Student: The target is the SecDF P1 head subdomain domain-containing protein.

Target sequence: MLMMASPAIAQSNAETVVRFTGFLGDLRFSAEQLRAELDNATDDTAQVAIALDEDASAAFALFTRTHLNQPVTMFVCGETAAAPTITAEITSGFAITDPIERDRAAEIVDALNGLQPCPE

Starting minibinder: MEEVVKRELEKHKYKNEEDLVFQLYKLVKRELEKANGGSGYVLQDELIKFLNEAVELAKEIIKERQ

This is the structural model for those sequences.
Amino acid sequence: MLMMASPAIAQSNAETVVRFTGFLGDLRFSAEQLRAELDNATDDTAQVAIALDEDASAAFALFTRTHLNQPVTMFVCGETAAAPTITAEITSGFAITDPIERDRAAEIVDALNGLQPCPE
Amino acid sequence: MEEVVKRELEKHKYKNEEDLVFQLYKLVKRELEKANGGSGYVLQDELIKFLNEAVELAKEIIKERQ
Repeated sequence: MLMMASPAIAQSNAETVVRFTGFLGDLRFSAEQLRAELDNATDDTAQVAIALDEDASAAFALFTRTHLNQPVTMFVCGETAAAPTITAEITSGFAITDPIERDRAAEIVDALNGLQPCPE
Repeated sequence: MEEVVKRELEKHKYKNEEDLVFQLYKLVKRELEKANGGSGYVLQDELIKFLNEAVELAKEIIKERQ
């Protein structure tokens, strides 16, 4: 069995767990820049709510202002999680996914909080 | 909005700024649900704008207490 992890001690760059892409650029966040929790959970689905730290929130505010009235795509753990059109600048540092299968959403929350690698 | 945010900050301890944001999100969602007759429907634009305002107010209130 091959280990999937790169040499951990030599790798200084944080793995991207949340990414937003739009026509005018993309924005990437690692687990240490945010916290995540489940919201609106049912037996079948849940959403992943994300709160960005202060520096990441400022970058996200600029990104959303730059993409006003344009579609962006949100990825969590490399999977498309929402594709909204930006209707207002977001200065709160808050983002939330579309509903995701419940067990997968829970795995994603753990990964975004740095407790495990992103699931495959 | 300001009075509701003040009361929430008095009622709850928070661990960090991210936890504060989650608490304010739940507060804003609850208040918007009440305004819509308790149906649970919340418009995304309203949520974004009220949450922006709530977070800004909370940070101002916390700064004044220092």

Tutor: All structures and outcomes here come from computed predictions of the interface, not from measurements of binding.

Student: The first step makes E18R, V21P, F22L and K26F in the binder's second helix. E18 touches target R35, A51 and D53, and V21 touches target A51 and F94. F22 covers target R35 to E37, A49 to A51 and F94, while K26 pairs with target E37. What happens?

Tutor: Predicted affinity is far lower, and the binder has no reliable placement. Proline may disrupt the helix, and phenylalanine cannot keep the salt bridge, but no substitution can be singled out.

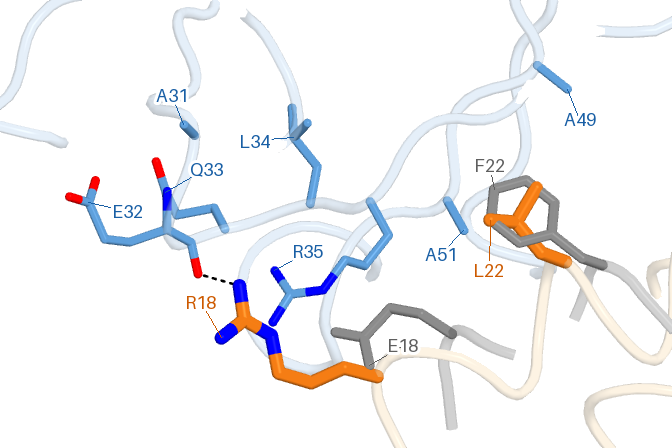
F22L and E18R near target R35, A49 and A51, with old side chains gray, new ones orange and target residues blue. Throughout, dashed lines are the polar contacts of just the one model drawn; the text follows the consensus of the predictions, so the two can differ.

Student: What about E18F, F22Y, Y25A and N52D? Binder Y25 hydrogen-bonds to target D39 and leans on F94. Binder N52, in the third helix, hydrogen-bonds to the target backbone at E89, T91 and S92, and to T91's side chain.

Tutor: Again predicted affinity is much lower, with no trustworthy model of the complex. Larger rings may crowd the interface while alanine removes useful contacts.

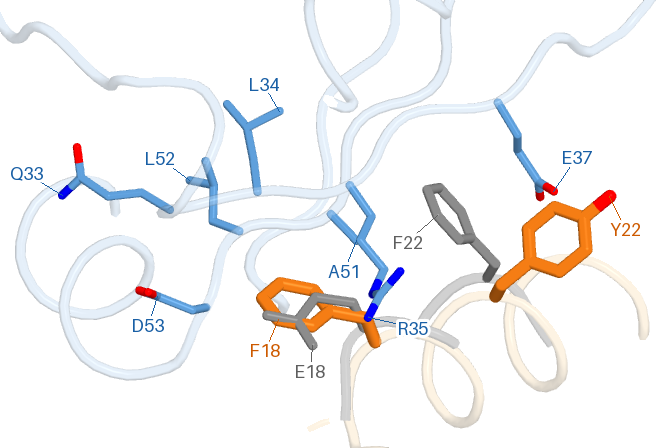
F22Y and E18F, laid onto the earlier design's pose, near target R35, E37 and D53.

Student: And N52D alone, changing the amide that holds that target loop?

Tutor: Predicted affinity is lower. Aspartate bonds to target T91 and S92 and touches I90, but loses the E89 backbone bond, plausibly because it lacks asparagine's hydrogen donor. Other contacts shift too, and binder D45 releases target T87.

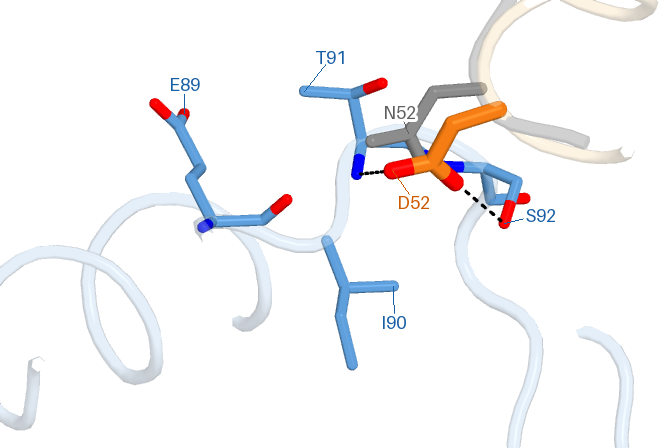
N52D beside target E89, I90, T91 and S92.

Student: Next is E17Y in the second helix, where the glutamate sits near target E54.

Tutor: This gives higher predicted affinity and becomes the baseline. Tyrosine lies against target D53, E54 and S57 and hydrogen-bonds to the S92 backbone. It probably helps both by removing charge repulsion and by covering more surface.

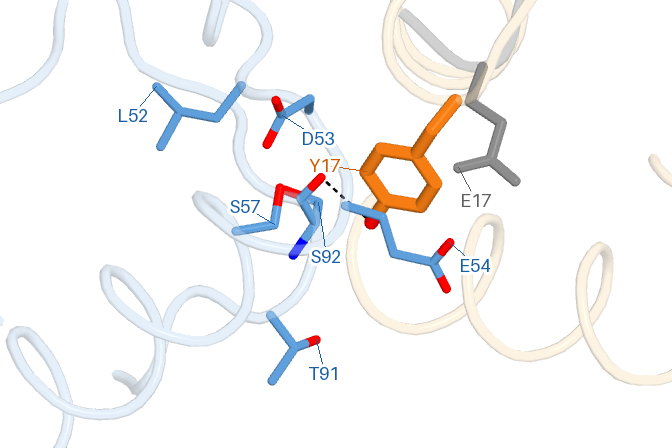
E17Y with target D53, E54, S57 and S92.

Student: How do F22L, I48V, K49M and N52R fare? Besides F22's broad patch and N52's loop bonds, this involves binder I48, which touches target I90, and binder K49, which has no stable contact.

Tutor: They leave predicted affinity lower than the baseline's. Leucine misses target A36 and I50, valine loses I90, methionine stays unengaged, and arginine only grazes the loop. Thinner packing and lost hydrogen bonds could both contribute.

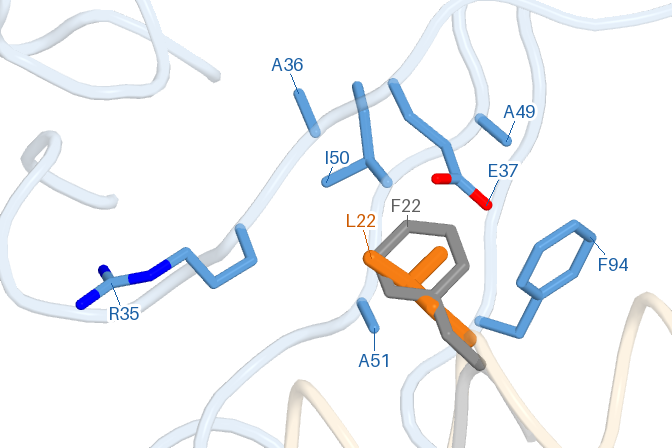
F22L against target R35 to E37, A49 to A51 and F94.

Student: What if F22R alone replaces the ring lying across those target strands?

Tutor: Predicted affinity is lower. Arginine forms a salt bridge with target E37 but otherwise rests only against R35. The charge pair apparently cannot repay the loss of broad nonpolar packing.

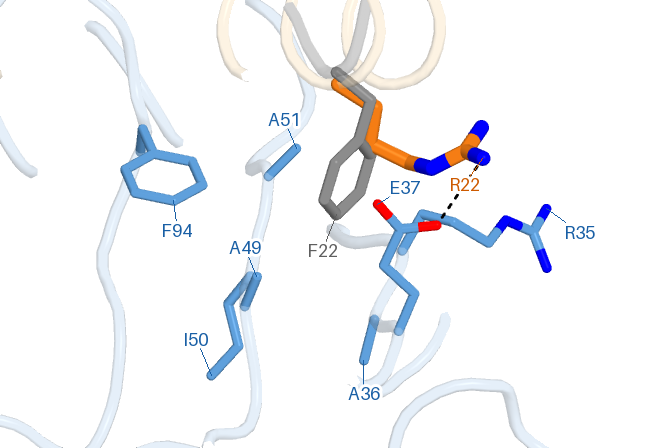
F22R with target R35, E37, A49, A51 and F94.

Student: Now take Y17H, E18D, K29I and K49Q. Binder Y17 and E18 both touch target D53 among other residues, binder K29 pairs with target D39 and bonds to N40, and binder K49 is free.

Tutor: The result is far lower predicted affinity. Histidine keeps target D53 and bonds to the L52 backbone, but gives up tyrosine's other contacts. Aspartate gains a salt bridge to target R35 while losing A51 and D53, and neither isoleucine nor glutamine engages. The losses seem to outweigh the new bonds.

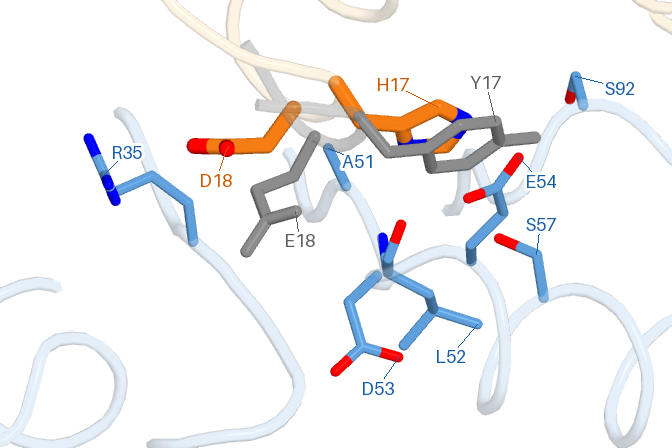
Y17H and E18D near target R35, L52, D53 and E54.

Student: What of K15E, E18D, V21I and L51F? Binder K15, in a loop, lies near the like-charged target R35. Binder E18 and V21 share target A51, and binder L51 rests on target S92 and F94.

Tutor: Predicted affinity ends up much lower, and no dependable binding arrangement emerges. The bulkier groups might overfill the space around target F94, but there are no reliable contacts to confirm that.

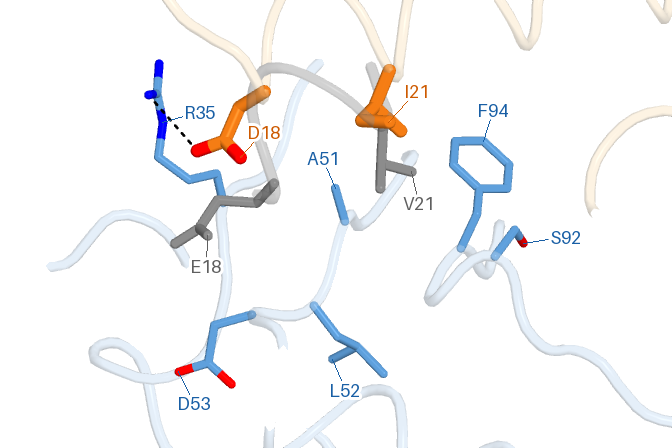
E18D and V21I near target R35, A51 and F94.

Student: And D19Y, V21I, K29H and D45T? Binder D19 has no persistent partner. The others touch target A51 and F94, D39 and N40, and T87, respectively.

Tutor: Here too, predicted affinity is far lower. Isoleucine keeps valine's partners and the new tyrosine finds none. Histidine loses lysine's bonds, threonine merely brushes target T87, and binder Y17 loses its backbone bond to target S92. Those polar losses are a plausible cause.

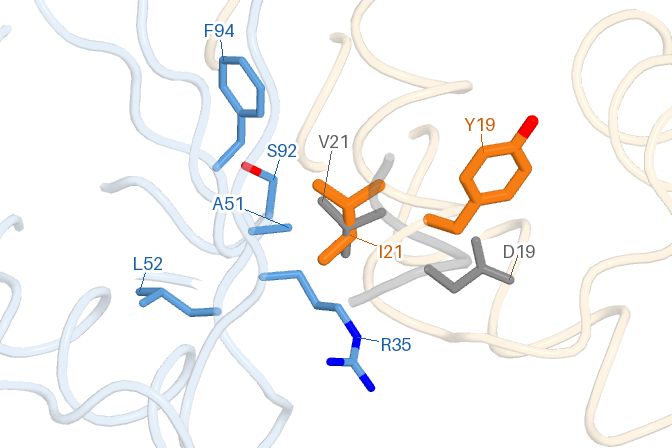
V21I and D19Y near target R35, A51 and F94.

Student: Q44D changes a third-helix residue with no lasting target contact. Does it matter?

Tutor: Predicted affinity is about the same, so the baseline stays. Aspartate finds no steady partner either, which probably explains it.

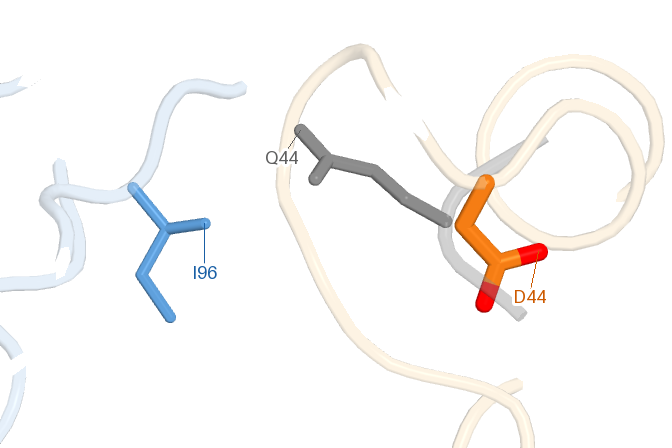
Q44D near target I96.

Student: What does N52D do to the loop-binding asparagine's contribution now that the binder carries Y17?

Tutor: This time predicted affinity is essentially unchanged, and the substitution is not kept. Aspartate again trades the target E89 backbone bond for contact with I90, but now bonds to both backbone and side chain at T91 and S92. Retaining the T91 side-chain bond may be why it costs less than before.

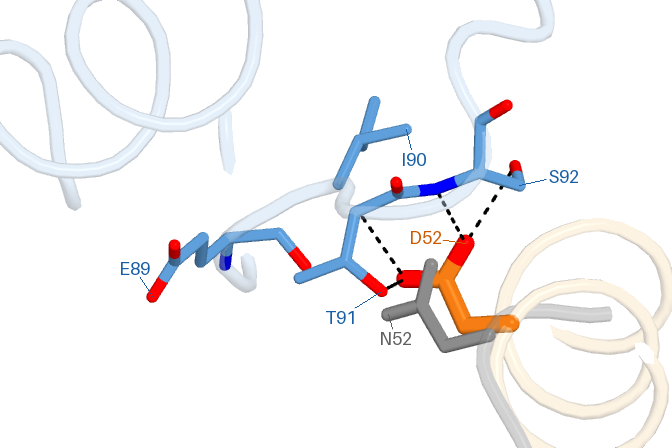
N52D alongside target E89 to S92.

Student: How about K26R, at the salt bridge to target E37?

Tutor: There is little change in predicted affinity, and the baseline stands. Arginine preserves the bridge, though it also approaches the positive target R35. Either basic side chain seems adequate.

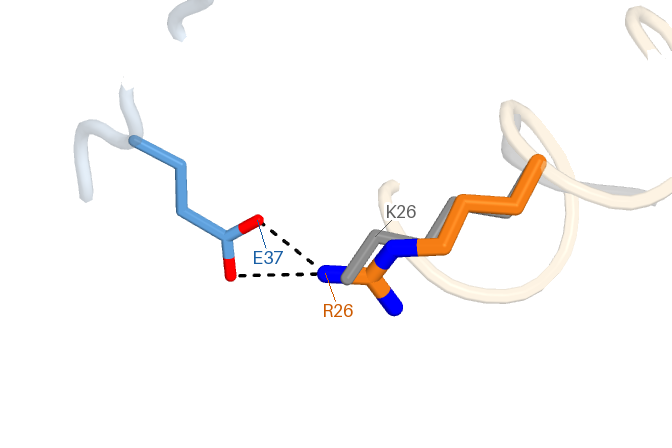
K26R beside target E37.

Student: Next come Y14P, E18I, Y25M and N52D. Binder Y14 is an unengaged loop residue. E18 touches target R35, A51 and D53; binder Y25 touches target D39 and F94; and binder N52 holds the target loop.

Tutor: Predicted affinity is higher, and all four enter the baseline. Isoleucine adds target L34 and L52 to glutamate's contacts. Methionine keeps only target F94, proline stays clear, and aspartate bonds to T91 and S92. Binder Q44 also gains a bond to target Q47. Wider nonpolar packing, without an acid beside target D53, is an attractive explanation, but only N52D has been isolated, and it is neutral on the preceding baseline.

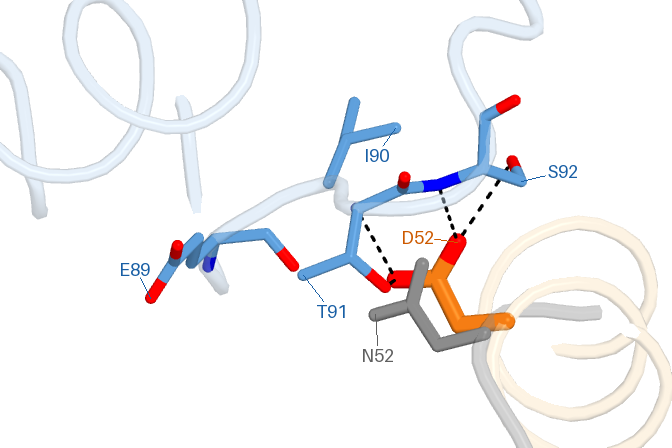
N52D with target I90, T91 and S92.

Student: What follows from Y17W, F22Y, L51F and E56D? Binder Y17 now contacts target D53, E54 and S92. F22 spans the target strands, L51 meets target S92 and F94, and binder E56 just reaches target T91.

Tutor: Much lower predicted affinity, without a credible bound position. Enlarging three closely packed side chains together may spoil the fit.

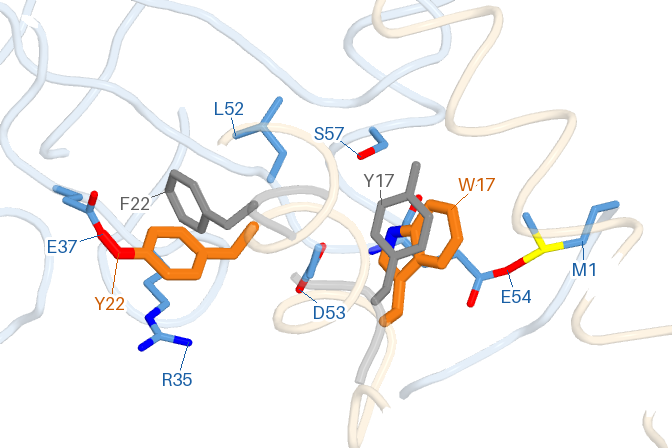
F22Y and Y17W near target R35, E37, D53 and E54.

Student: And L51A alone, shortening the leucine against target S92 and F94?

Tutor: That single substitution makes predicted affinity far lower. Alanine hardly reaches target S92 and loses F94. Binder I48 picks up contact with that ring, but apparently cannot replace leucine's hydrophobic bulk.

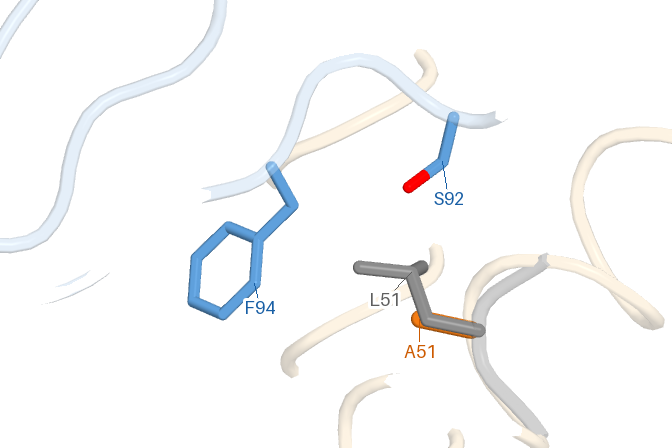
L51A beside target S92 and F94.

Student: What about K13N, Y17E, I18A and E33R? Binder K13 and E33 lack steady contacts, while Y17 and I18 together cover target L34, R35 and A51 to E54.

Tutor: Predicted affinity is far lower. Glutamate bonds to the target E54 backbone but brings like charges together again, and alanine retains only target R35. Asparagine stays free and arginine skims target N40. Salt bridges from binder D19 to target R35 and binder K59 to target E54 also vanish. Repulsion and reduced packing probably both play a part.

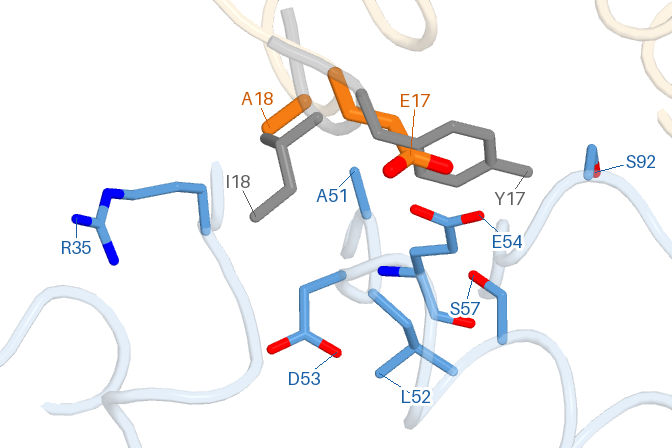
Y17E and I18A near target R35, A51, D53 and E54.

Student: Which design comes out best overall?

Tutor: The one carrying Y14P, E17Y, E18I, Y25M and N52D, whose predicted affinity is far higher than the starting design's.

Its sequence: MEEVVKRELEKHKPKNYIDLVFQLMKLVKRELEKANGGSGYVLQDELIKFLDEAVELAKEIIKERQ

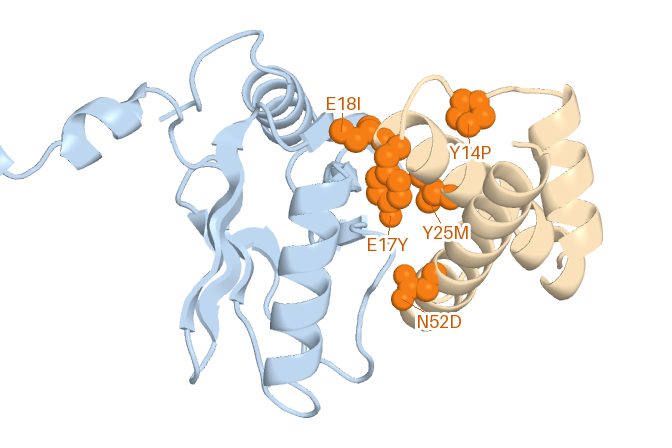
The final complex, with the target pale blue, the binder pale orange and side chains that differ from the start as orange spheres.

Student: So what does this target want from a binder?

Tutor: The predictions favor nonpolar packing on the target strands around A51 and F94, supplied by binder I18, V21, F22, M25 and L51. Single substitutions support phenylalanine at 22, leucine at 51 and, beside target E54, tyrosine over glutamate at 17. The evidence for I18 and M25 comes only from combined changes.

Around that center, the favored design keeps positive binder residues at 26 and 29 facing target E37 and D39. Position 52 suits a small hydrogen-bonding side chain against target T91 and S92: asparagine or, depending on the background, aspartate.

The predictions argue against an acid at binder position 17, arginine at 22 and alanine at 51. Less certainly, they also discourage proline within the second helix, removing K29 and enlarging several packed side chains at once.